Student: A glutamate on a strand of this target, the PaaI family thioesterase from Weissella ceti, meets three side chains of a designed nanobody. What surrounds it?

Target: MTVSKFFHLNAEILTAELVTVTLPITAQTKQPYGVVHGGINALIAEEAASLGANEALKAADRTDVVAVGVDIQTHHLAAVSQGVLEGRATPIHIGGRIQTWKVSIREMITDTPTAFSTVTLTTMPLPK

Starting nanobody: EVQLVESGGGLVQAGGSLRLSCVASGITEELKLQAWYRQPPGNERDWVATIYRSYLMYADSVKGRFTVSRDNAKNTLYLQMNSLEPEDTATYYCWDRQNKIWGQGTLVTVSS

The predicted pose of the binder on its target:
Amino acid sequence: MTVSKFFHLNAEILTAELVTVTLPITAQTKQPYGVVHGGINALIAEEAASLGANEALKAADRTDVVAVGVDIQTHHLAAVSQGVLEGRATPIHIGGRIQTWKVSIREMITDTPTAFSTVTLTTMPLPK
Amino acid sequence: EVQLVESGGGLVQAGGSLRLSCVASGITEELKLQAWYRQPPGNERDWVATIYRSYLMYADSVKGRFTVSRDNAKNTLYLQMNSLEPEDTATYYCWDRQNKIWGQGTLVTVSS
């Protein structure tokens, strides 16, 4: 069971310029007081940015490496307790070794912003 | 252009049932998140139910009485409304998140 399967993360748009990832809110995503755990925002941001960074590597014909997260900063906004979260990732900077992506996260039923993140990624060689 | 058309509204006595339909036309991509909203007379539009993939979500006021479903082959969203109460009287709208469009609404009147 992968993290993506457990939380039902789905990539809805997947390109080097834009990634959207959705995550339905369930009991497994909540903290003890009944709202979504703040770490879920960070999880969405990491997933969306990693997918986008790998698309950018493919677009640059860099098939010998994979993007790996180095740093993530997440600013939590509104708390929500139901619905579907969507992360929308776009690049800030695509370098040879370092990529920086921004991710906006919102609840899709109410359009409530729940977080904003920046994610820094580097490259790592693929295993043989 | 995507268009949504609701139907199935009408007058029903309390305790009765209705099934609403929302047919989408002009669809070029798979519909993902769709919802039912309702606007009681003189009030704001309230969320009723959402379908997203296999996930169904309901407002507390309708849980156990209403069921949302979708037939993807017909691009039709349904709302089965059971055990209707006078408080359910409203114009019911379907909403498509992807295209950010509303239907024109269908009126449901529940008499006591």

Tutor: That is target Glu12, numbering each chain sequentially rather than by an antibody scheme. It meets binder Lys32 in CDR1, and Tyr52 and Arg53 in CDR2. The target also offers nonpolar surface at Pro24, Val84, Met108 and Ile109, and another negative charge at Asp111. All structures and outcomes here are computed, with no experiment behind them.

Student: What does Y52H/R53K do?

Tutor: It is predicted to be deleterious. Binder Tyr52 hydrogen-bonds to target Glu12 and Thr22, while Arg53 forms a salt bridge with that glutamate. Shorter side chains may reach these partners poorly, but the variant cannot be placed reliably.

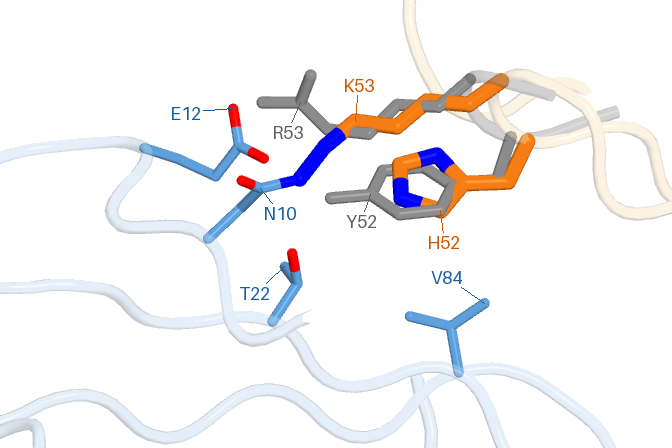
Y52H/R53K, with old side chains gray, new ones orange, and target Asn10, Glu12, Thr22 and Val84 blue. In every panel, a dashed line is a polar contact in that particular model; a bond that most other predictions lack is treated as absent in the text.

Student: And R53E/Y55H?

Tutor: The calculation disfavors it. Binder Tyr55, also in CDR2, originally hydrogen-bonds to target His8 and rests against Pro24. The new arrangement is uncertain, though a glutamate facing target Glu12 could turn attraction into repulsion.

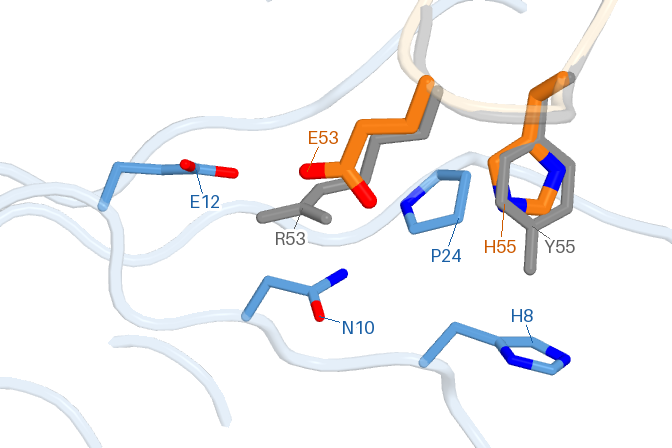
R53E/Y55H overlaid on the earlier pose, near target His8, Glu12 and Pro24.

Student: What about Y52E/R97L?

Tutor: It is expected to reduce affinity. In CDR3, binder Arg97 pairs with target Asp111 and hydrogen-bonds to the Met108 backbone. Leucine's side chain can do neither, and the new glutamate may repel target Glu12, although no dependable pose emerges.

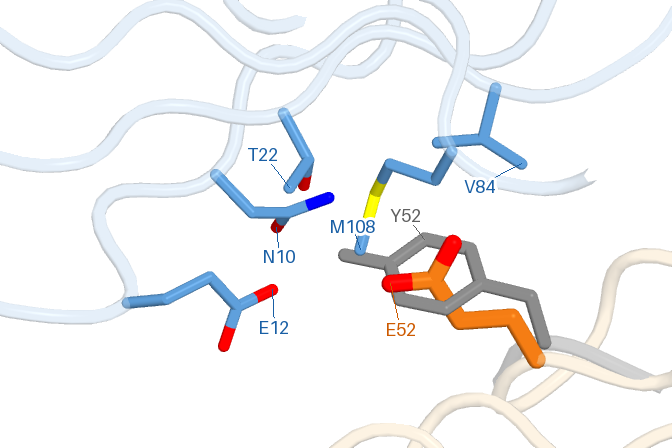
Y52E overlaid on the earlier pose, near target Glu12, Thr22 and Val84.

Student: How does R53H/Y55L fare?

Tutor: It is inferior by the score, with unresolved contacts. Losing arginine's charge near target Glu12, tyrosine's ring against target His8 and Pro24, or both could be responsible.

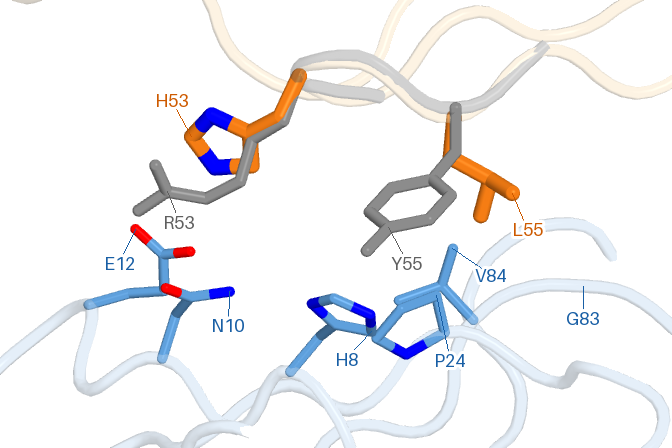
R53H/Y55L overlaid on the earlier pose, near target His8, Glu12 and Pro24.

Student: And L33K/Y52L?

Tutor: A predicted loss, without a trustworthy pose. Binder Leu33 in CDR1 lies against target Val84 and Met108, where a charge is probably unwelcome. The ring covering target Thr22 and Val84 also goes, so the blame cannot be divided.

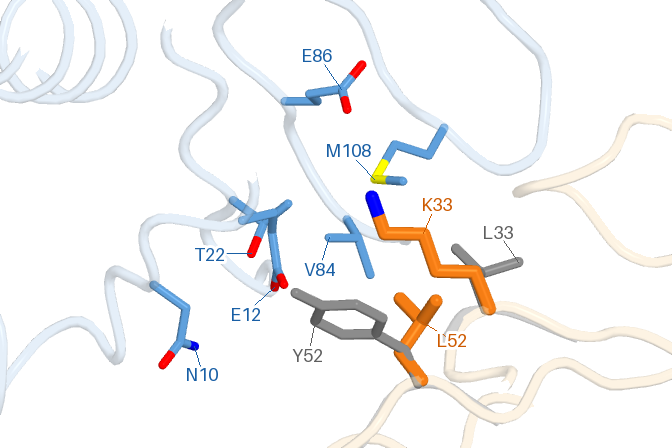
L33K/Y52L overlaid on the earlier pose, near target Thr22, Val84 and Met108.

Student: What does Y52F do alone?

Tutor: It is predicted to be neutral. The hydrogen bonds to target Glu12 and Thr22 disappear, but the ring stays against Thr22 and Val84, suggesting that the hydroxyl is dispensable.

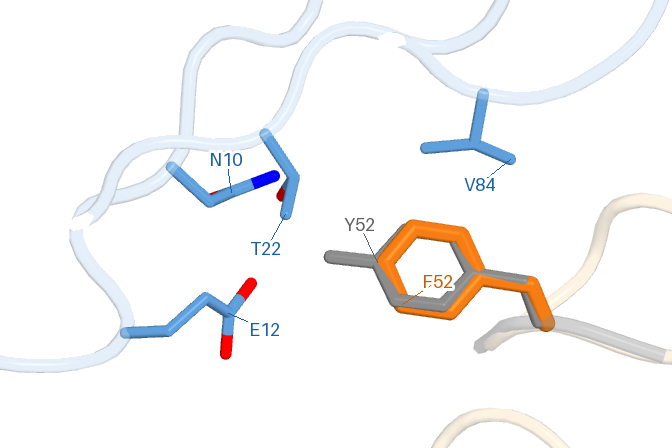
Y52F beside target Glu12, Thr22 and Val84.

Student: And the combination Y52F/R97K?

Tutor: It is about level by the score, so neither replacement is kept. Phenylalanine packs as before, and lysine reproduces arginine's contacts with target Met108 and Asp111.

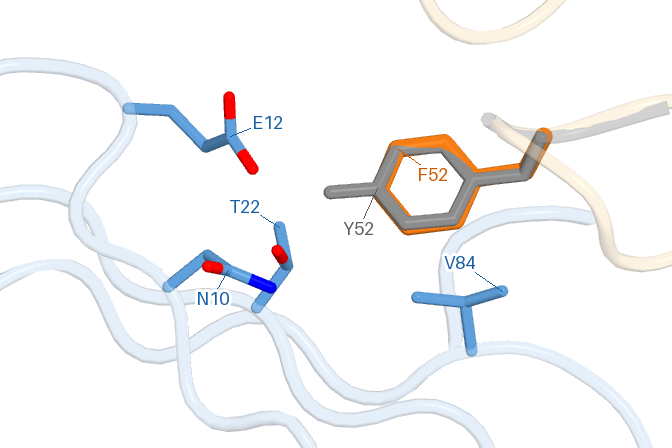
The Y52F part of the pair, beside target Glu12, Thr22 and Val84.

Student: What happens with L33I/R97V?

Tutor: It is predicted to be neutral, though the pose is doubtful. Isoleucine remains nonpolar, but valine cannot form the salt bridge to target Asp111. The contacts do not explain this tolerance.

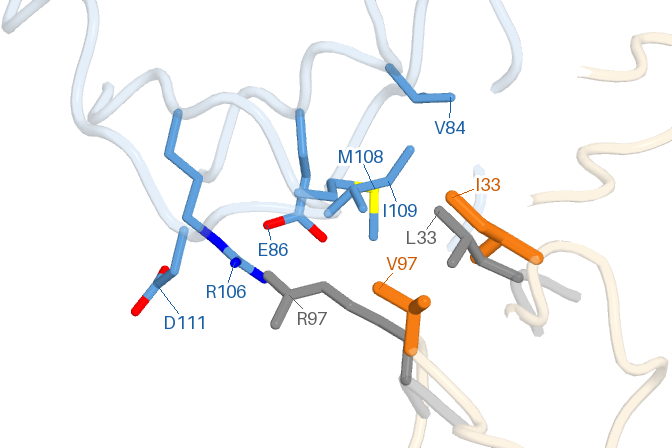
L33I/R97V beside target Val84, Met108 and Asp111.

Student: And Y58K?

Tutor: It is disfavored by the calculation. Binder Tyr58 in CDR2 only grazes target Gln82, and the variant's placement is unreliable, so the cause is unclear.

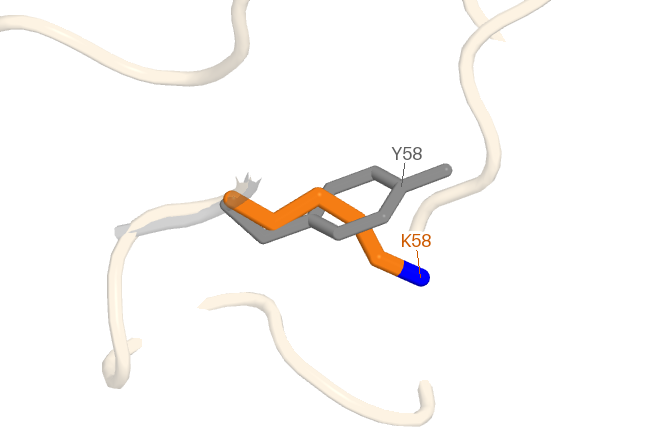
Y58K overlaid on the earlier pose, with no target residue close enough to draw.

Student: How about Y52I?

Tutor: That is expected to reduce affinity. Its contacts are uncertain, but since phenylalanine is tolerated, a flat ring probably fits target Thr22 and Val84 better than a branched side chain.

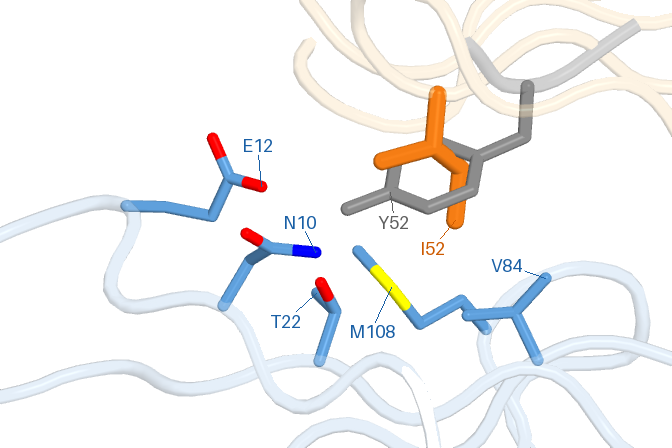
Y52I beside target Glu12, Thr22 and Val84.

Student: What comes of Y55N/R97K?

Tutor: A predicted loss, leaving the starting nanobody as the best design so far. No clear pose emerges. Lysine is tolerated in the earlier pair, so suspicion falls on removing the ring from target His8 and Pro24.

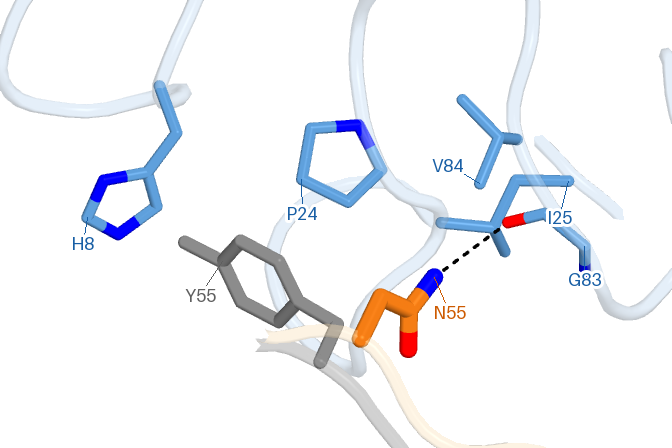
Y55N beside target His8 and Pro24.

Student: And M57F?

Tutor: It is expected to enhance affinity greatly and becomes the best design so far. Binder Met57 in CDR2 touches target Gly83, Val84 and Ile109; phenylalanine keeps those and adds Gln82. Binder Tyr55 also reaches target Thr26, and the binder Tyr58 backbone hydrogen-bonds to target Gln82. Glycine has no side chain, so a broad ring may lie closely over this loop and help seat its neighbours.

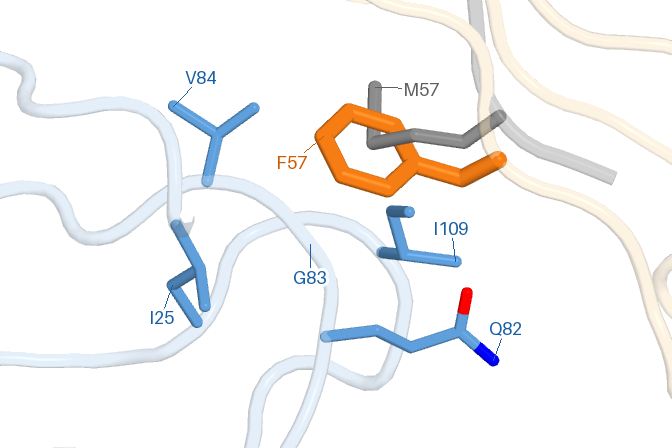
M57F beside target Gln82, Gly83, Val84 and Ile109.

Student: With that carried forward, what does Y55F do?

Tutor: It is predicted to be beneficial and is kept. The hydrogen bond to target His8 goes, while the ring still meets His8, Pro24 and Thr26. Perhaps that bond does not repay the cost of taking the hydroxyl out of water.

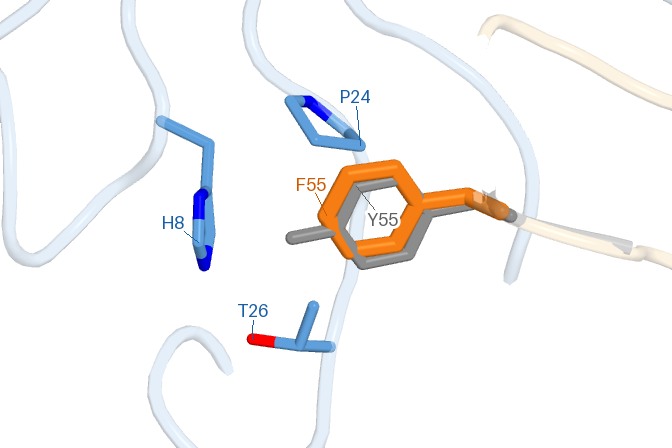
Y55F beside target His8, Pro24 and Thr26.

Student: What about R53H by itself?

Tutor: It is inferior by the score. Arginine lies against target Asn10 and pairs with Glu12, whereas histidine only brushes Asn10. Being shorter and mostly uncharged, it seems unable to sustain the salt bridge.

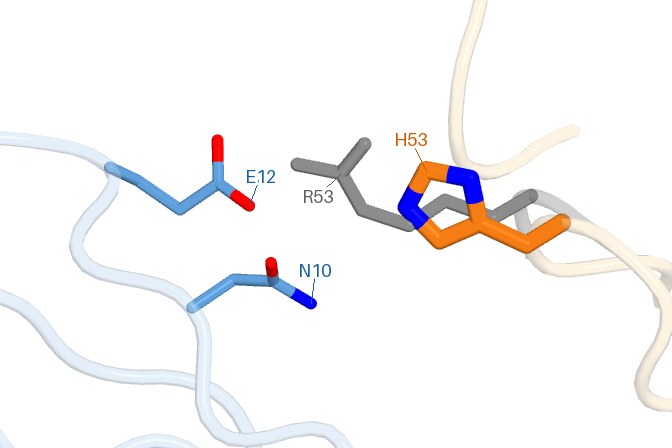
R53H beside target Asn10 and Glu12.

Student: And K32L/Y52N?

Tutor: A large predicted loss, with no reliable placement. It removes both the lysine that pairs with target Glu12 and the ring now touching target Thr22, Pro24 and Val84. Either could matter.

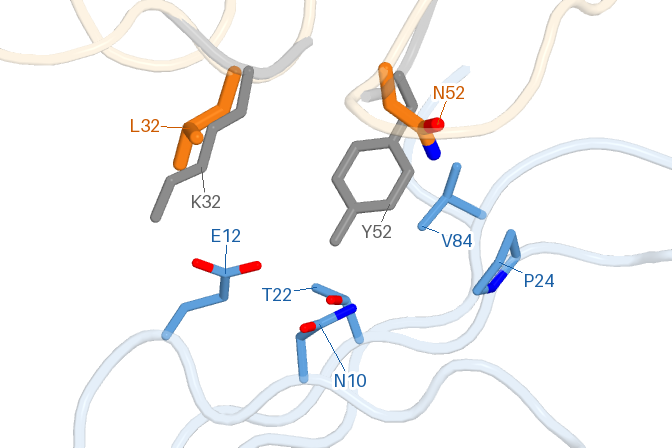
K32L/Y52N overlaid on the earlier pose, near target Glu12, Thr22 and Val84.

Student: What does Y52F/R97K do in this background?

Tutor: It is strongly favored by the calculation, and both replacements are carried forward. Going into this trial, binder Arg97 merely rests on target Met108. Lysine recovers the hydrogen bond to that residue's backbone and the salt bridge to target Asp111, despite the like charge of target Arg106 nearby. Binder Phe52 keeps target Thr22 and Val84 but gives up Pro24 and the hydrogen bonds. The recovered contacts may explain why a previously neutral pair now helps, though neither replacement is isolated here.

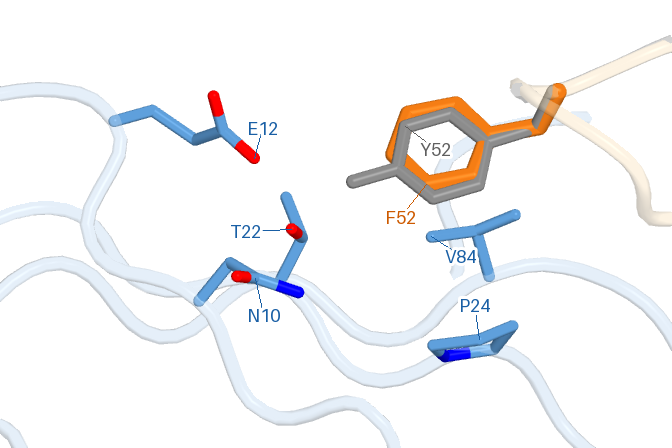
Y52F beside target Glu12, Thr22, Pro24 and Val84.

Student: How does L33F compare?

Tutor: It is predicted to be neutral and is not kept. Leucine now touches only target Met108, and phenylalanine adds Val84 and Ile109. However, binder Lys97 loses its salt bridge to target Asp111, which may cancel the extra packing.

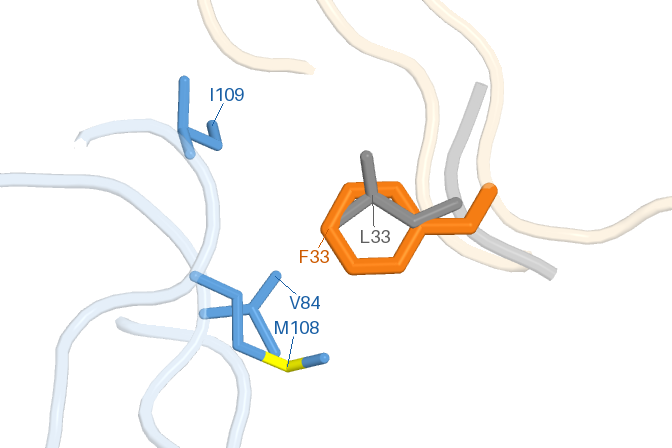
L33F beside target Val84, Met108 and Ile109.

Student: And K97L?

Tutor: It is expected to reduce affinity sharply. Leucine still touches target Met108 and removes the like charge near Arg106, but forfeits the backbone hydrogen bond and the salt bridge to target Asp111. Those polar contacts appear important in this design, although the earlier valine result suggests that their value depends on the background.

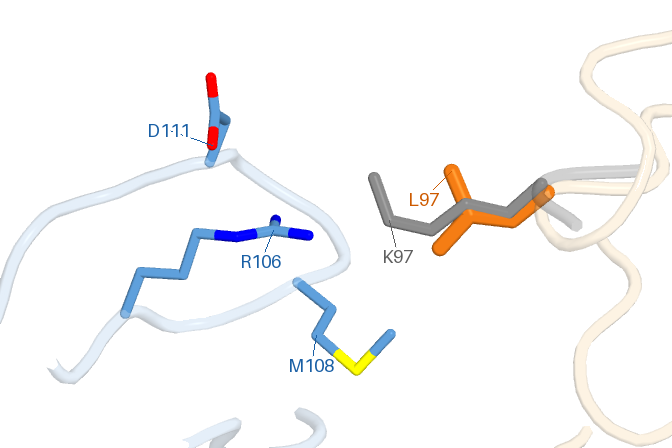
K97L beside target Arg106, Met108 and Asp111.

Student: What about R53L/F57T?

Tutor: The calculation strongly disfavors it, and the new contacts are uncertain. Leucine cannot pair with target Glu12, and threonine is probably too small to span target Gln82, Gly83, Val84 and Ile109.

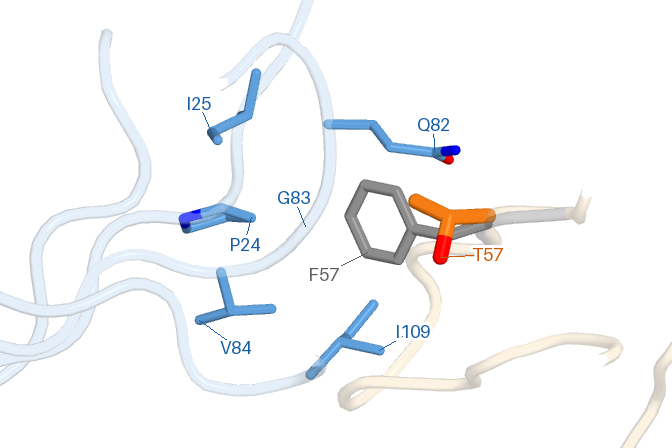
F57T overlaid on the earlier pose, near target Gln82, Gly83, Val84 and Ile109.

Student: Which design is best overall?

Tutor: The one carrying Y52F/Y55F/M57F/R97K. It is far superior to the start by the score, and its interface is confidently predicted.

Final nanobody: EVQLVESGGGLVQAGGSLRLSCVASGITEELKLQAWYRQPPGNERDWVATIFRSFLFYADSVKGRFTVSRDNAKNTLYLQMNSLEPEDTATYYCWDKQNKIWGQGTLVTVSS

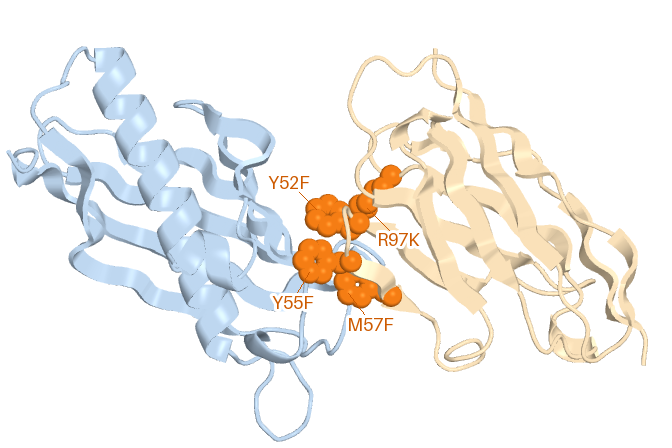
The final complex, with the target pale blue, the binder pale orange, and side chains that differ from the start as orange spheres.

Student: So what does this target want from a binder?

Tutor: The predictions favor aromatic rings flanked by positive charges. Phenylalanine suits binder position 52 against target Thr22 and Val84, position 55 against target His8, Pro24 and Thr26, and especially position 57 over target Gly83 and its neighbours. Binder Leu33 covers target Met108, while framework Trp47 and Thr50, never varied, meet target Ile109.

For charge, they favor keeping binder Lys32 and Arg53 beside target Glu12, with Lys97 reaching target Asp111 and the Met108 backbone. They generally disfavor variants that remove those charges or put smaller or nonaromatic side chains in place of the rings. The tyrosine hydroxyls at binder positions 52 and 55 appear expendable, provided the rings stay.